The target is a DUF6916 domain-containing protein from Rhodospirillales.

Target sequence: MTHPPSHALTLADLAAGHFEPLVNQVFRVRWPKTSEDLVLESVKIGPQDGYPGSARQPFSLIFNGTTPGLLLHQHIHPLDHDDLGRQEVFLVPIGQNADGTFRYQASFN

Starting antibody Fv, numbered sequentially along each chain: VH: QITLKESGPTLVKPTQTLTLTCTFSGFSEPPERVSISWIRQPPGKALEWLALIPGKERKHNNPSLKSRLTVTKDTSKNQVVLTMTNMDPVDTATYYCARIEYLFYFDYWGQGTLVTVSS VL: DIQMTQSPSSLSTSVGDRVTITCRASQGSKNGLAWYQQKPGKAPKLLIYEDDILQSGVASRFSGSGSGTDFTFTISSLQPEDVATYFCQQQLGFQTTFGQGTKLEIK

The predicted pose of the binder on its target:
């Protein structure tokens, strides 16, 4: 797998349909010594009211981390998935699960 | 290039409210994605984390000071504002703002501003 | 209560000597540990993050090691410009905790 195209161009091409078949699959975040597996929980379609006939309907992704106690800061993170390659995705932590893992949201507009 | 600068009063009386502004520039990210934390250091003592504001709305305050702290971000001015109520002489410290990295390391710091609380 | 204990609290040694500073956390963190240098009247400067990764532009004589709750910061050969206070930092969830610091001086 070669690296994906430039950040702006790759993200502009993604739609909810690219992620819907990947629910329950693992996306990997890798930094020099720290990695986290994120499981895609759901794809949420954004509001319809602003986008009749516009470019892309907004959507968001909900991820669950797998390492208890590891919190990724709100940041652009490199996410790897075999089908989508590496994507630079803005993740926002939105809560902590009962088992100590964290939950994240990524928004695409 | 990348800069952070704290501004505000250097002398505050007990019970007054402190307002400090962190002005940031030179980051490649848009201002709503620049994550800023406030940290203070009393003279001769350890650093103490106060609060962070990663984006526009989500903020986290030190639990021991939570009721006294408000942090807001004005993305149009590239500013983060710390408000701390009911100041006391024990709050005398140098106040810093710093940029947060992906695992909460502080890679860029402002120069700091000394705030003295006295009658 | 999350606490970071550094030792020694101060250290005076000679140019060229190896310096070792330790940091012990009351509980482990998956976010790793960072080390900072603070010169008098200046803001801290990040030297090491994720336990042992050297920040860009930082001299190779600085290093970090350790895991879990016990961490070590080393200067392999002390230089005059290394006079400073050194701090460790841990992150647990959204809470940041700094060590008390180690003041390093040259004899």
């Amino acid at each position: 797998m070669t690296h994906p195209p430039s950040h702006a161009l790759t993200l502009a091409d993604l739609a909810a349909g690219h992620f819907e078949p990947l629910v329950n699959q693992v996306f990997r975040v890798r930094w020099p010594k720290t990695s986290e597996d994120l499981v895609l929980e759901s794809v949420k379609i954004g509001p319809q009211d602003g986008y009749p006939g516009s470019a892309r309907q907004p959507f968001s992704l909900i991820f669950n981390g797998t390492t208890p106690g590891l919190l990724l800061h709100q940041h652009i993170h490199p996410l790897d998935h075999d089908d989508l390659g590496r994507q630079e995705v803005f993740l926002v932590p939105i809560g902590q699960n009962a088992d100590g893992t964290f939950r994240y949201q990524a928004s695409f507009n | 290039q990348i800069t952070l600068k704290e501004s505000g009063p250097t002398l505050v009386k007990p019970t007054q409210t402190l307002t400090l502004t962190c002005t940031f520039s030179g980051f490649s990210e848009p201002p709503e994605r620049v994550s800023i934390s406030w940290i203070r250091q009393p003279p001769g003592k350890a650093l103490e984390w106060l609060a962070l504001i990663p984006g526009k709305e989500r903020k986290h305050n030190n639990p021991s000071l939570k009721s006294r702290l408000t942090v807001t971000k004005d993305t149009s001015k590239n500013q983060v504002v710390l408000t701390m109520t009911n100041m006391d002489p024990v709050d005398t410290a140098t106040y810093y703002c710093a940029r947060i990295e992906y695992l909460f390391y502080f890679d860029y710091w402002g120069q700091g501003t000394l705030v003295t609380v006295s009658s | 209560d999350i606490q970071m204990t550094q030792s020694p609290s101060s250290l005076s040694t000679s140019v060229g000597d190896r310096v070792t500073i330790t940091c012990r956390a009351s509980q482990g963190s998956k976010n790793g540990l960072a080390w900072y240098q603070q010169k008098p009247g200046k803001a801290p400067k990040l030297l090491i993050y994720e336990d042992d990764i050297l920040q860009s532009g930082v001299a190779s004589r600085f290093s970090g090691s350790g895991s879990g709750t016990d961490f070590t910061f080393t200067i392999s050969s002390l230089q005059p410009e290394d006079v400073a206070t050194y701090f460790c930092q841990q992150q647990l969830g959204f809470q940041t905790t700094f060590g008390q610091g180690t003041k390093l001086e040259i004899k």

All structures and binding outcomes here are computed predictions, and none comes from an experiment.

## Variant 1: VL N31F

The starting design is the first template. Its VL N31, in CDR-L1, hydrogen-bonds to the backbone of target L71. The mutation N31F brings a large predicted loss, and the template stays. The variant has no reliable pose, but phenylalanine's side chain cannot form that bond, and its bulk may also fit poorly.

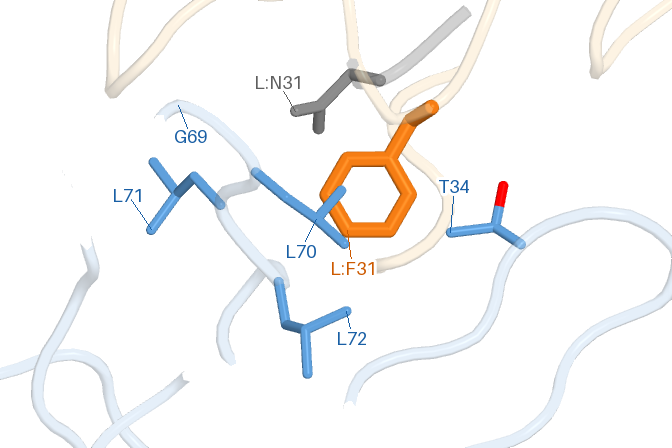
VL N31F overlaid on the template's pose near target T34 and G69 to L72, with the old side chain gray, the new one orange and target residues blue. Dashes in these pictures mark polar contacts in a single prediction; the discussion ignores those that don't recur across predictions.

## Variant 2: VL E50L

VL E50, in CDR-L2, rests against target K33 and hydrogen-bonds to target T34 and the backbone of both residues. Leucine here gives a predicted loss and is dropped. Its placement is uncertain, though a hydrocarbon side chain would probably leave these polar groups without a partner.

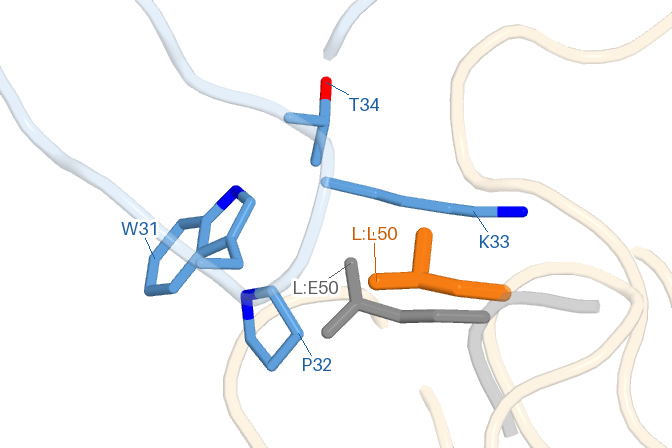
VL E50L beside target W31, P32, K33 and T34.

## Variant 3: VH Y102I

Y102I alters a VH residue in CDR-H3 that packs against target W31 and H75 and shares a backbone-to-backbone hydrogen bond with target H73. The result is a predicted loss, so tyrosine stays. No dependable pose emerges, but a branched aliphatic group is plausibly a poor substitute for a flat ring among aromatic neighbors.

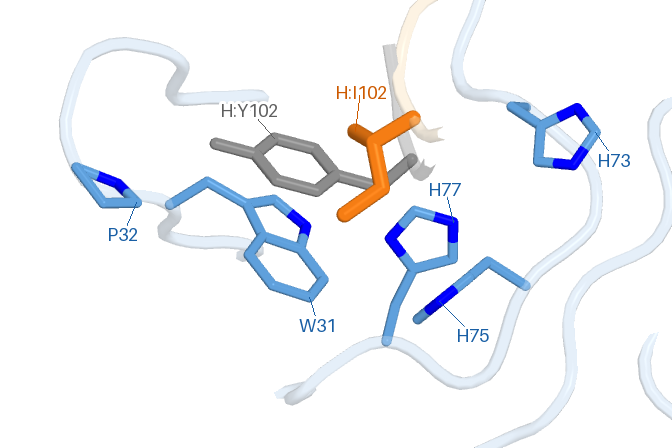
VH Y102I with target W31, P32, H73, H75 and H77.

## Variant 4: VH F104L

VH F104, also in CDR-H3, lies against target L71 and H73. Changing it to leucine causes a large predicted loss, and the template is unchanged. The new contacts cannot be assigned with confidence. Hydrophobicity alone seems insufficient at this position.

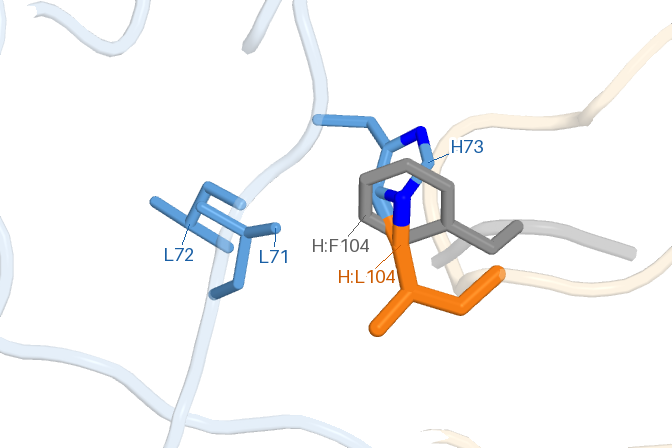
VH F104L near target L71, L72 and H73.

## Variant 5: VH P54Y

In CDR-H2, VH P54 touches target H73 and Q74. P54Y yields a large predicted gain and becomes the template.

Tyrosine keeps both contacts, reaches target V92 and P93, and hydrogen-bonds to the P93 backbone. Elsewhere, the VH R33 backbone bonds to target Q74, and VL F94 meets target F102. The likely advantage is reach: a long ring with a polar tip can cover nonpolar surface and find a bonding partner that proline cannot.

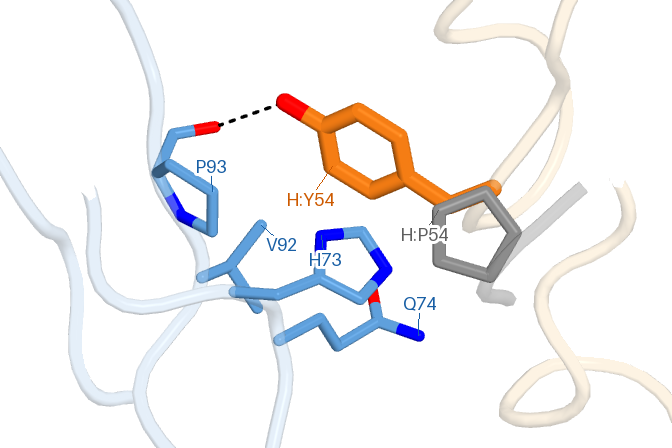
VH P54Y with target H73, Q74, V92 and P93.

## Variant 6: VH Y102D

Aspartate now replaces VH Y102, the ring against target W31 and H75 whose backbone pairs with target H73. A predicted loss follows, and the mutation is set aside.

D102 touches H73 but lacks the ring contacts and the backbone bond, while VH S35 and Y54 lose their contacts with H73. Taken with Y102I, this suggests a need for an aromatic side chain.

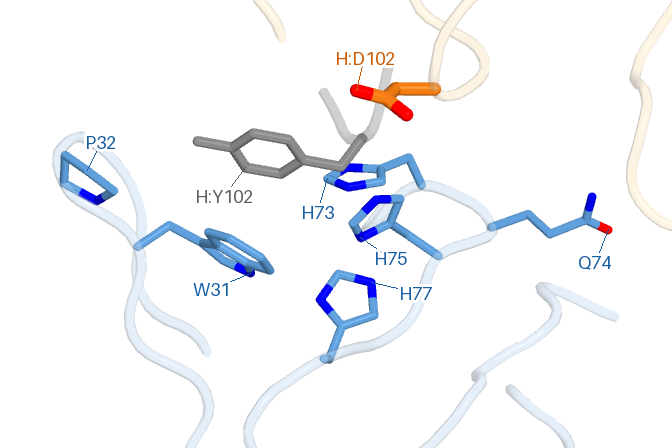
VH Y102D among target W31, P32, H73, Q74, H75 and H77.

## Variant 7: VL G93Y

VL G93, in CDR-L3, only grazes target L71 and F102. Substituting tyrosine leads to a predicted loss, so glycine remains.

The ring packs against target Q96 and F102, but VL F94 loses F102 and VH R58 loses target V92. The added bulk may simply displace more useful contacts.

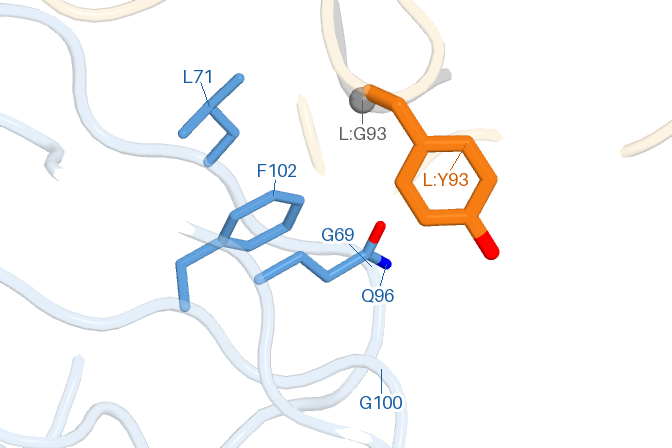
VL G93Y near target G69, L71, Q96, G100 and F102.

## Variant 8: VL Q91S

Q91S shortens a VL residue in CDR-L3 that has no lasting contact with the target. It gives a predicted gain and joins VH P54Y in the template.

Serine makes no lasting contact either. VH Y54 gains a hydrogen bond to target H73, while VH S35 lets go of H73 and VH R33 loses its backbone bond to target Q74. A smaller residue may let neighboring loops settle differently, but these exchanges do not clearly explain the gain.

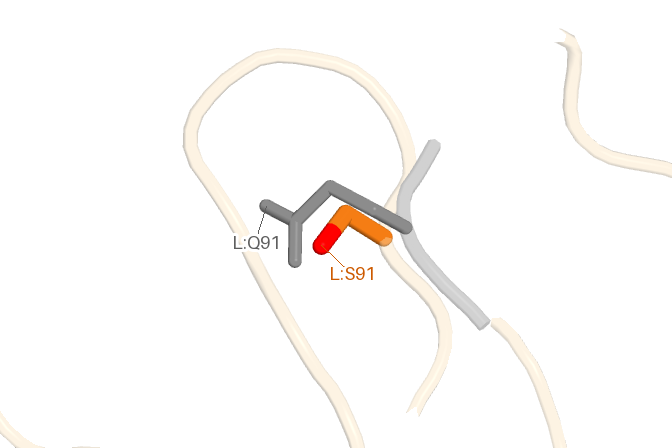
VL Q91S, with no target residue near enough to draw.

## Variant 9: VH R33Y

VH R33, in CDR-H1, leans on target F90. With R33Y, predicted binding is about level, and the template keeps arginine.

Tyrosine also packs against F90, suggesting that either side chain supplies enough surface. Other changes may cancel: VH Y54 trades its bond to target H73 for contacts with V92 and P93, VH S35 bonds to H73 again, and VL E50 loses its bond to the target T34 backbone.

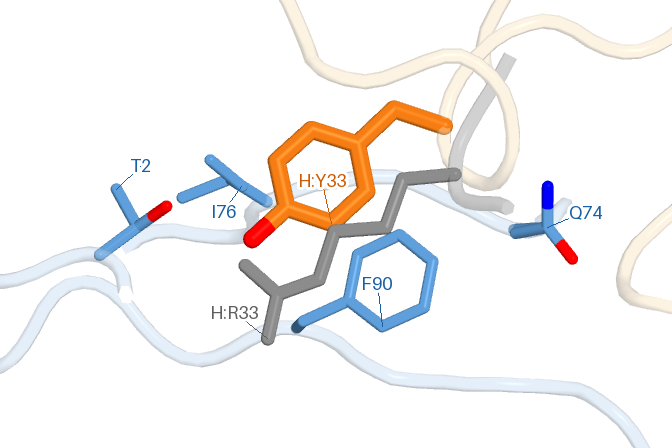
VH R33Y with target T2, Q74, I76 and F90.

## Variant 10: VH F104H

In this template, VH F104 packs only against target H73. Histidine in its place produces a predicted loss and is not kept.

H104 still touches H73 and adds a hydrogen bond to it, and further contacts appear at target Q74 and K33. The contacts do not explain the loss, although burying a polar ring may cost more than its bond returns.

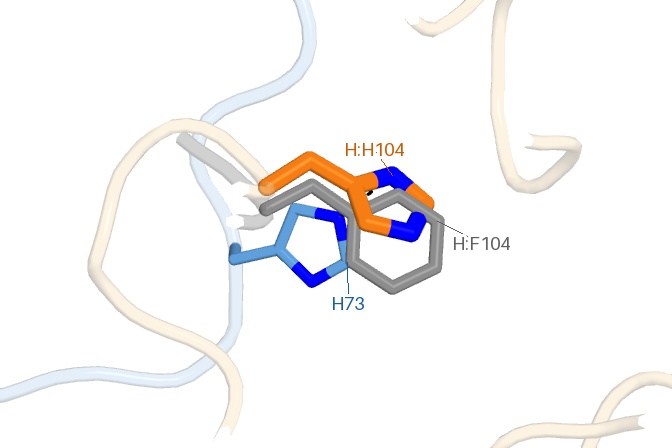
VH F104H beside target H73.

## Variant 11: VL I53V

I53V trims a VL residue in CDR-L2 that rests on target K33. The prediction hardly moves, and isoleucine stays. Valine touches both K33 and target P32, and VL E50 and D52 add contacts with K33. Isoleucine's extra carbon appears dispensable.

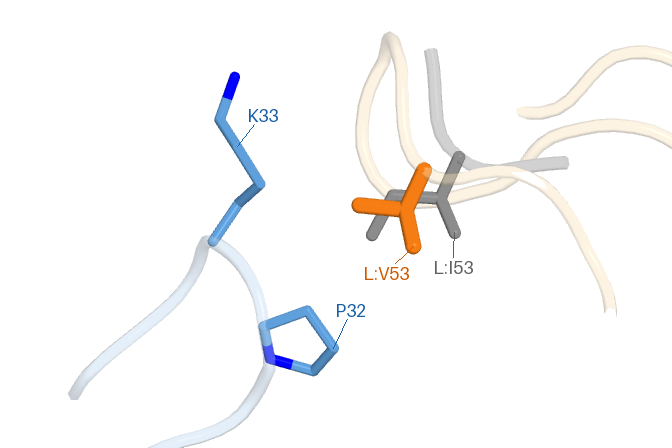
VL I53V next to target P32 and K33.

## Variant 12: VH F104G

F104G removes the VH ring that lies against target H73. The outcome is a predicted gain, and this variant becomes the template.

Glycine only brushes H73, but VL S91 now hydrogen-bonds to it, and the VH R33 backbone regains target Q74. Removing the side chain may give H73 room or free the loop in a way that leucine and histidine would not. Leucine appears only in a template without VH Y54 and VL S91, however, so that comparison is indirect.

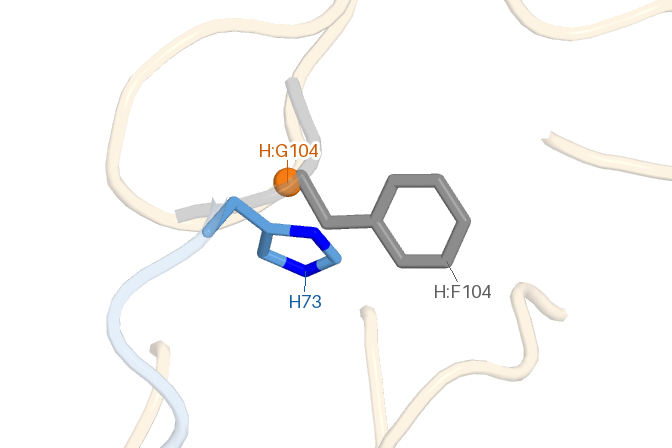
VH F104G beside target H73.

## Variant 13: VL D51E

VL D51, in CDR-L2, forms a salt bridge with target K33. Lengthening it to glutamate brings neither a predicted gain nor a loss, so aspartate is retained.

The bridge survives, suggesting that charge matters more than length. Hydrogen bonds from VH E101 to target H75 and from VL E50 to the target T34 backbone drop out at no evident cost.

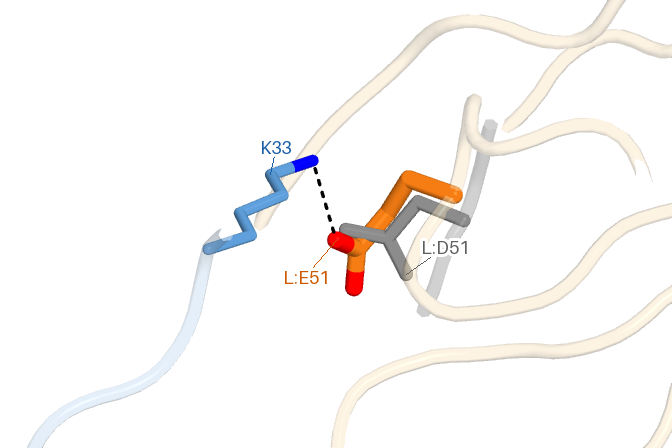
VL D51E with target K33.

## Variant 14: VH I100L

VH I100, in CDR-H3, sits against target H73. Its isomer leucine leaves predicted binding essentially unchanged and is not adopted.

Leucine likewise touches H73. VH Y54 shifts from H73 toward target V92 and P93, the VH G55 backbone bonds to target Q74, and VL S91 loses its H73 bond. These arrangements seem comparable, which cautions against crediting any single hydrogen bond.

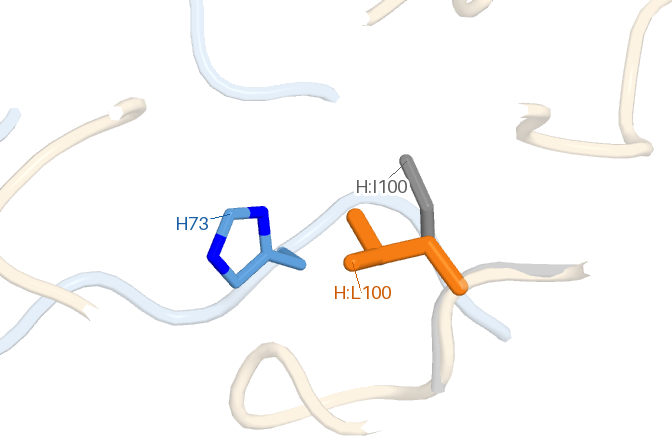
VH I100L next to target H73.

## Variant 15: VH R33Y

R33Y returns in the template carrying VH G104, where VH R33 touches target F90 and bonds through its backbone to target Q74. The predicted effect is neutral, and arginine stays.

Tyrosine covers target I76 as well as F90, while the backbone bond to Q74 passes to VH Y54. The exchange appears to be an even one.

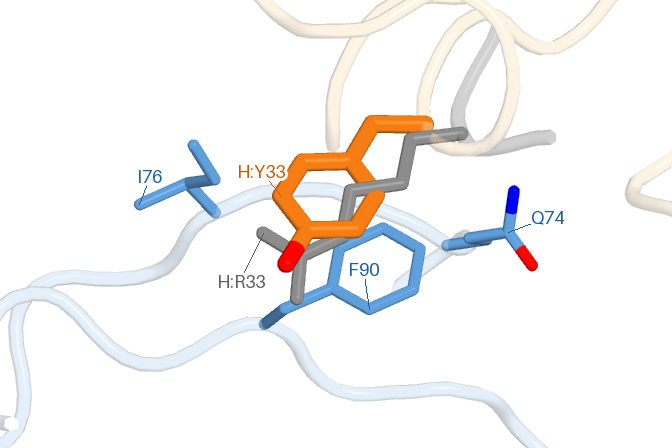
VH R33Y with target Q74, I76 and F90.

## The resulting design

The best design overall is variant 12, carrying VH P54Y, VH F104G and VL Q91S. It shows a large predicted gain over the start, and its interface is modelled with confidence.

Final sequence: VH: QITLKESGPTLVKPTQTLTLTCTFSGFSEPPERVSISWIRQPPGKALEWLALIYGKERKHNNPSLKSRLTVTKDTSKNQVVLTMTNMDPVDTATYYCARIEYLGYFDYWGQGTLVTVSS VL: DIQMTQSPSSLSTSVGDRVTITCRASQGSKNGLAWYQQKPGKAPKLLIYEDDILQSGVASRFSGSGSGTDFTFTISSLQPEDVATYFCQQSLGFQTTFGQGTKLEIK

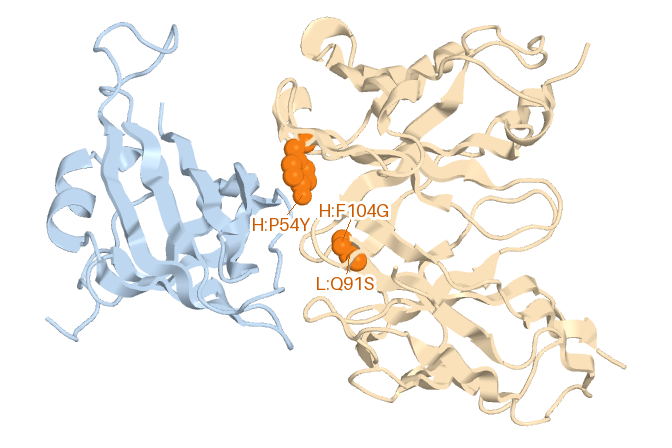
The whole final complex, with the target pale blue, the binder pale orange and side chains that differ from the start as orange spheres.

## What this target wants

The predictions favor a binder that surrounds target H73, with aromatic residues at two VH positions. Y102 covers target W31 and H75 while pairing with the H73 backbone, and Y54 spans target H73, Q74 and P93. Nearby, they favor small residues: serine at VL 91 and, in its presence, glycine at VH 104.

On VL, they favor hydrogen-bonding side chains at N31, facing the target L71 backbone, and E50, facing target T34. Acidic VL D51 and D52 pair with target K33 in the model, and VL F94 covers target L71, P93 and F102, though D52 and F94 are never varied. Tyrosine at VH 33, leucine at VH 100, glutamate at VL 51 and valine at VL 53 are each tolerated without predicted benefit.

The predictions disfavor hydrophobic replacements for VL N31 and E50, loss of the ring at VH 102, leucine or histidine at VH 104, and a bulky ring at VL 93.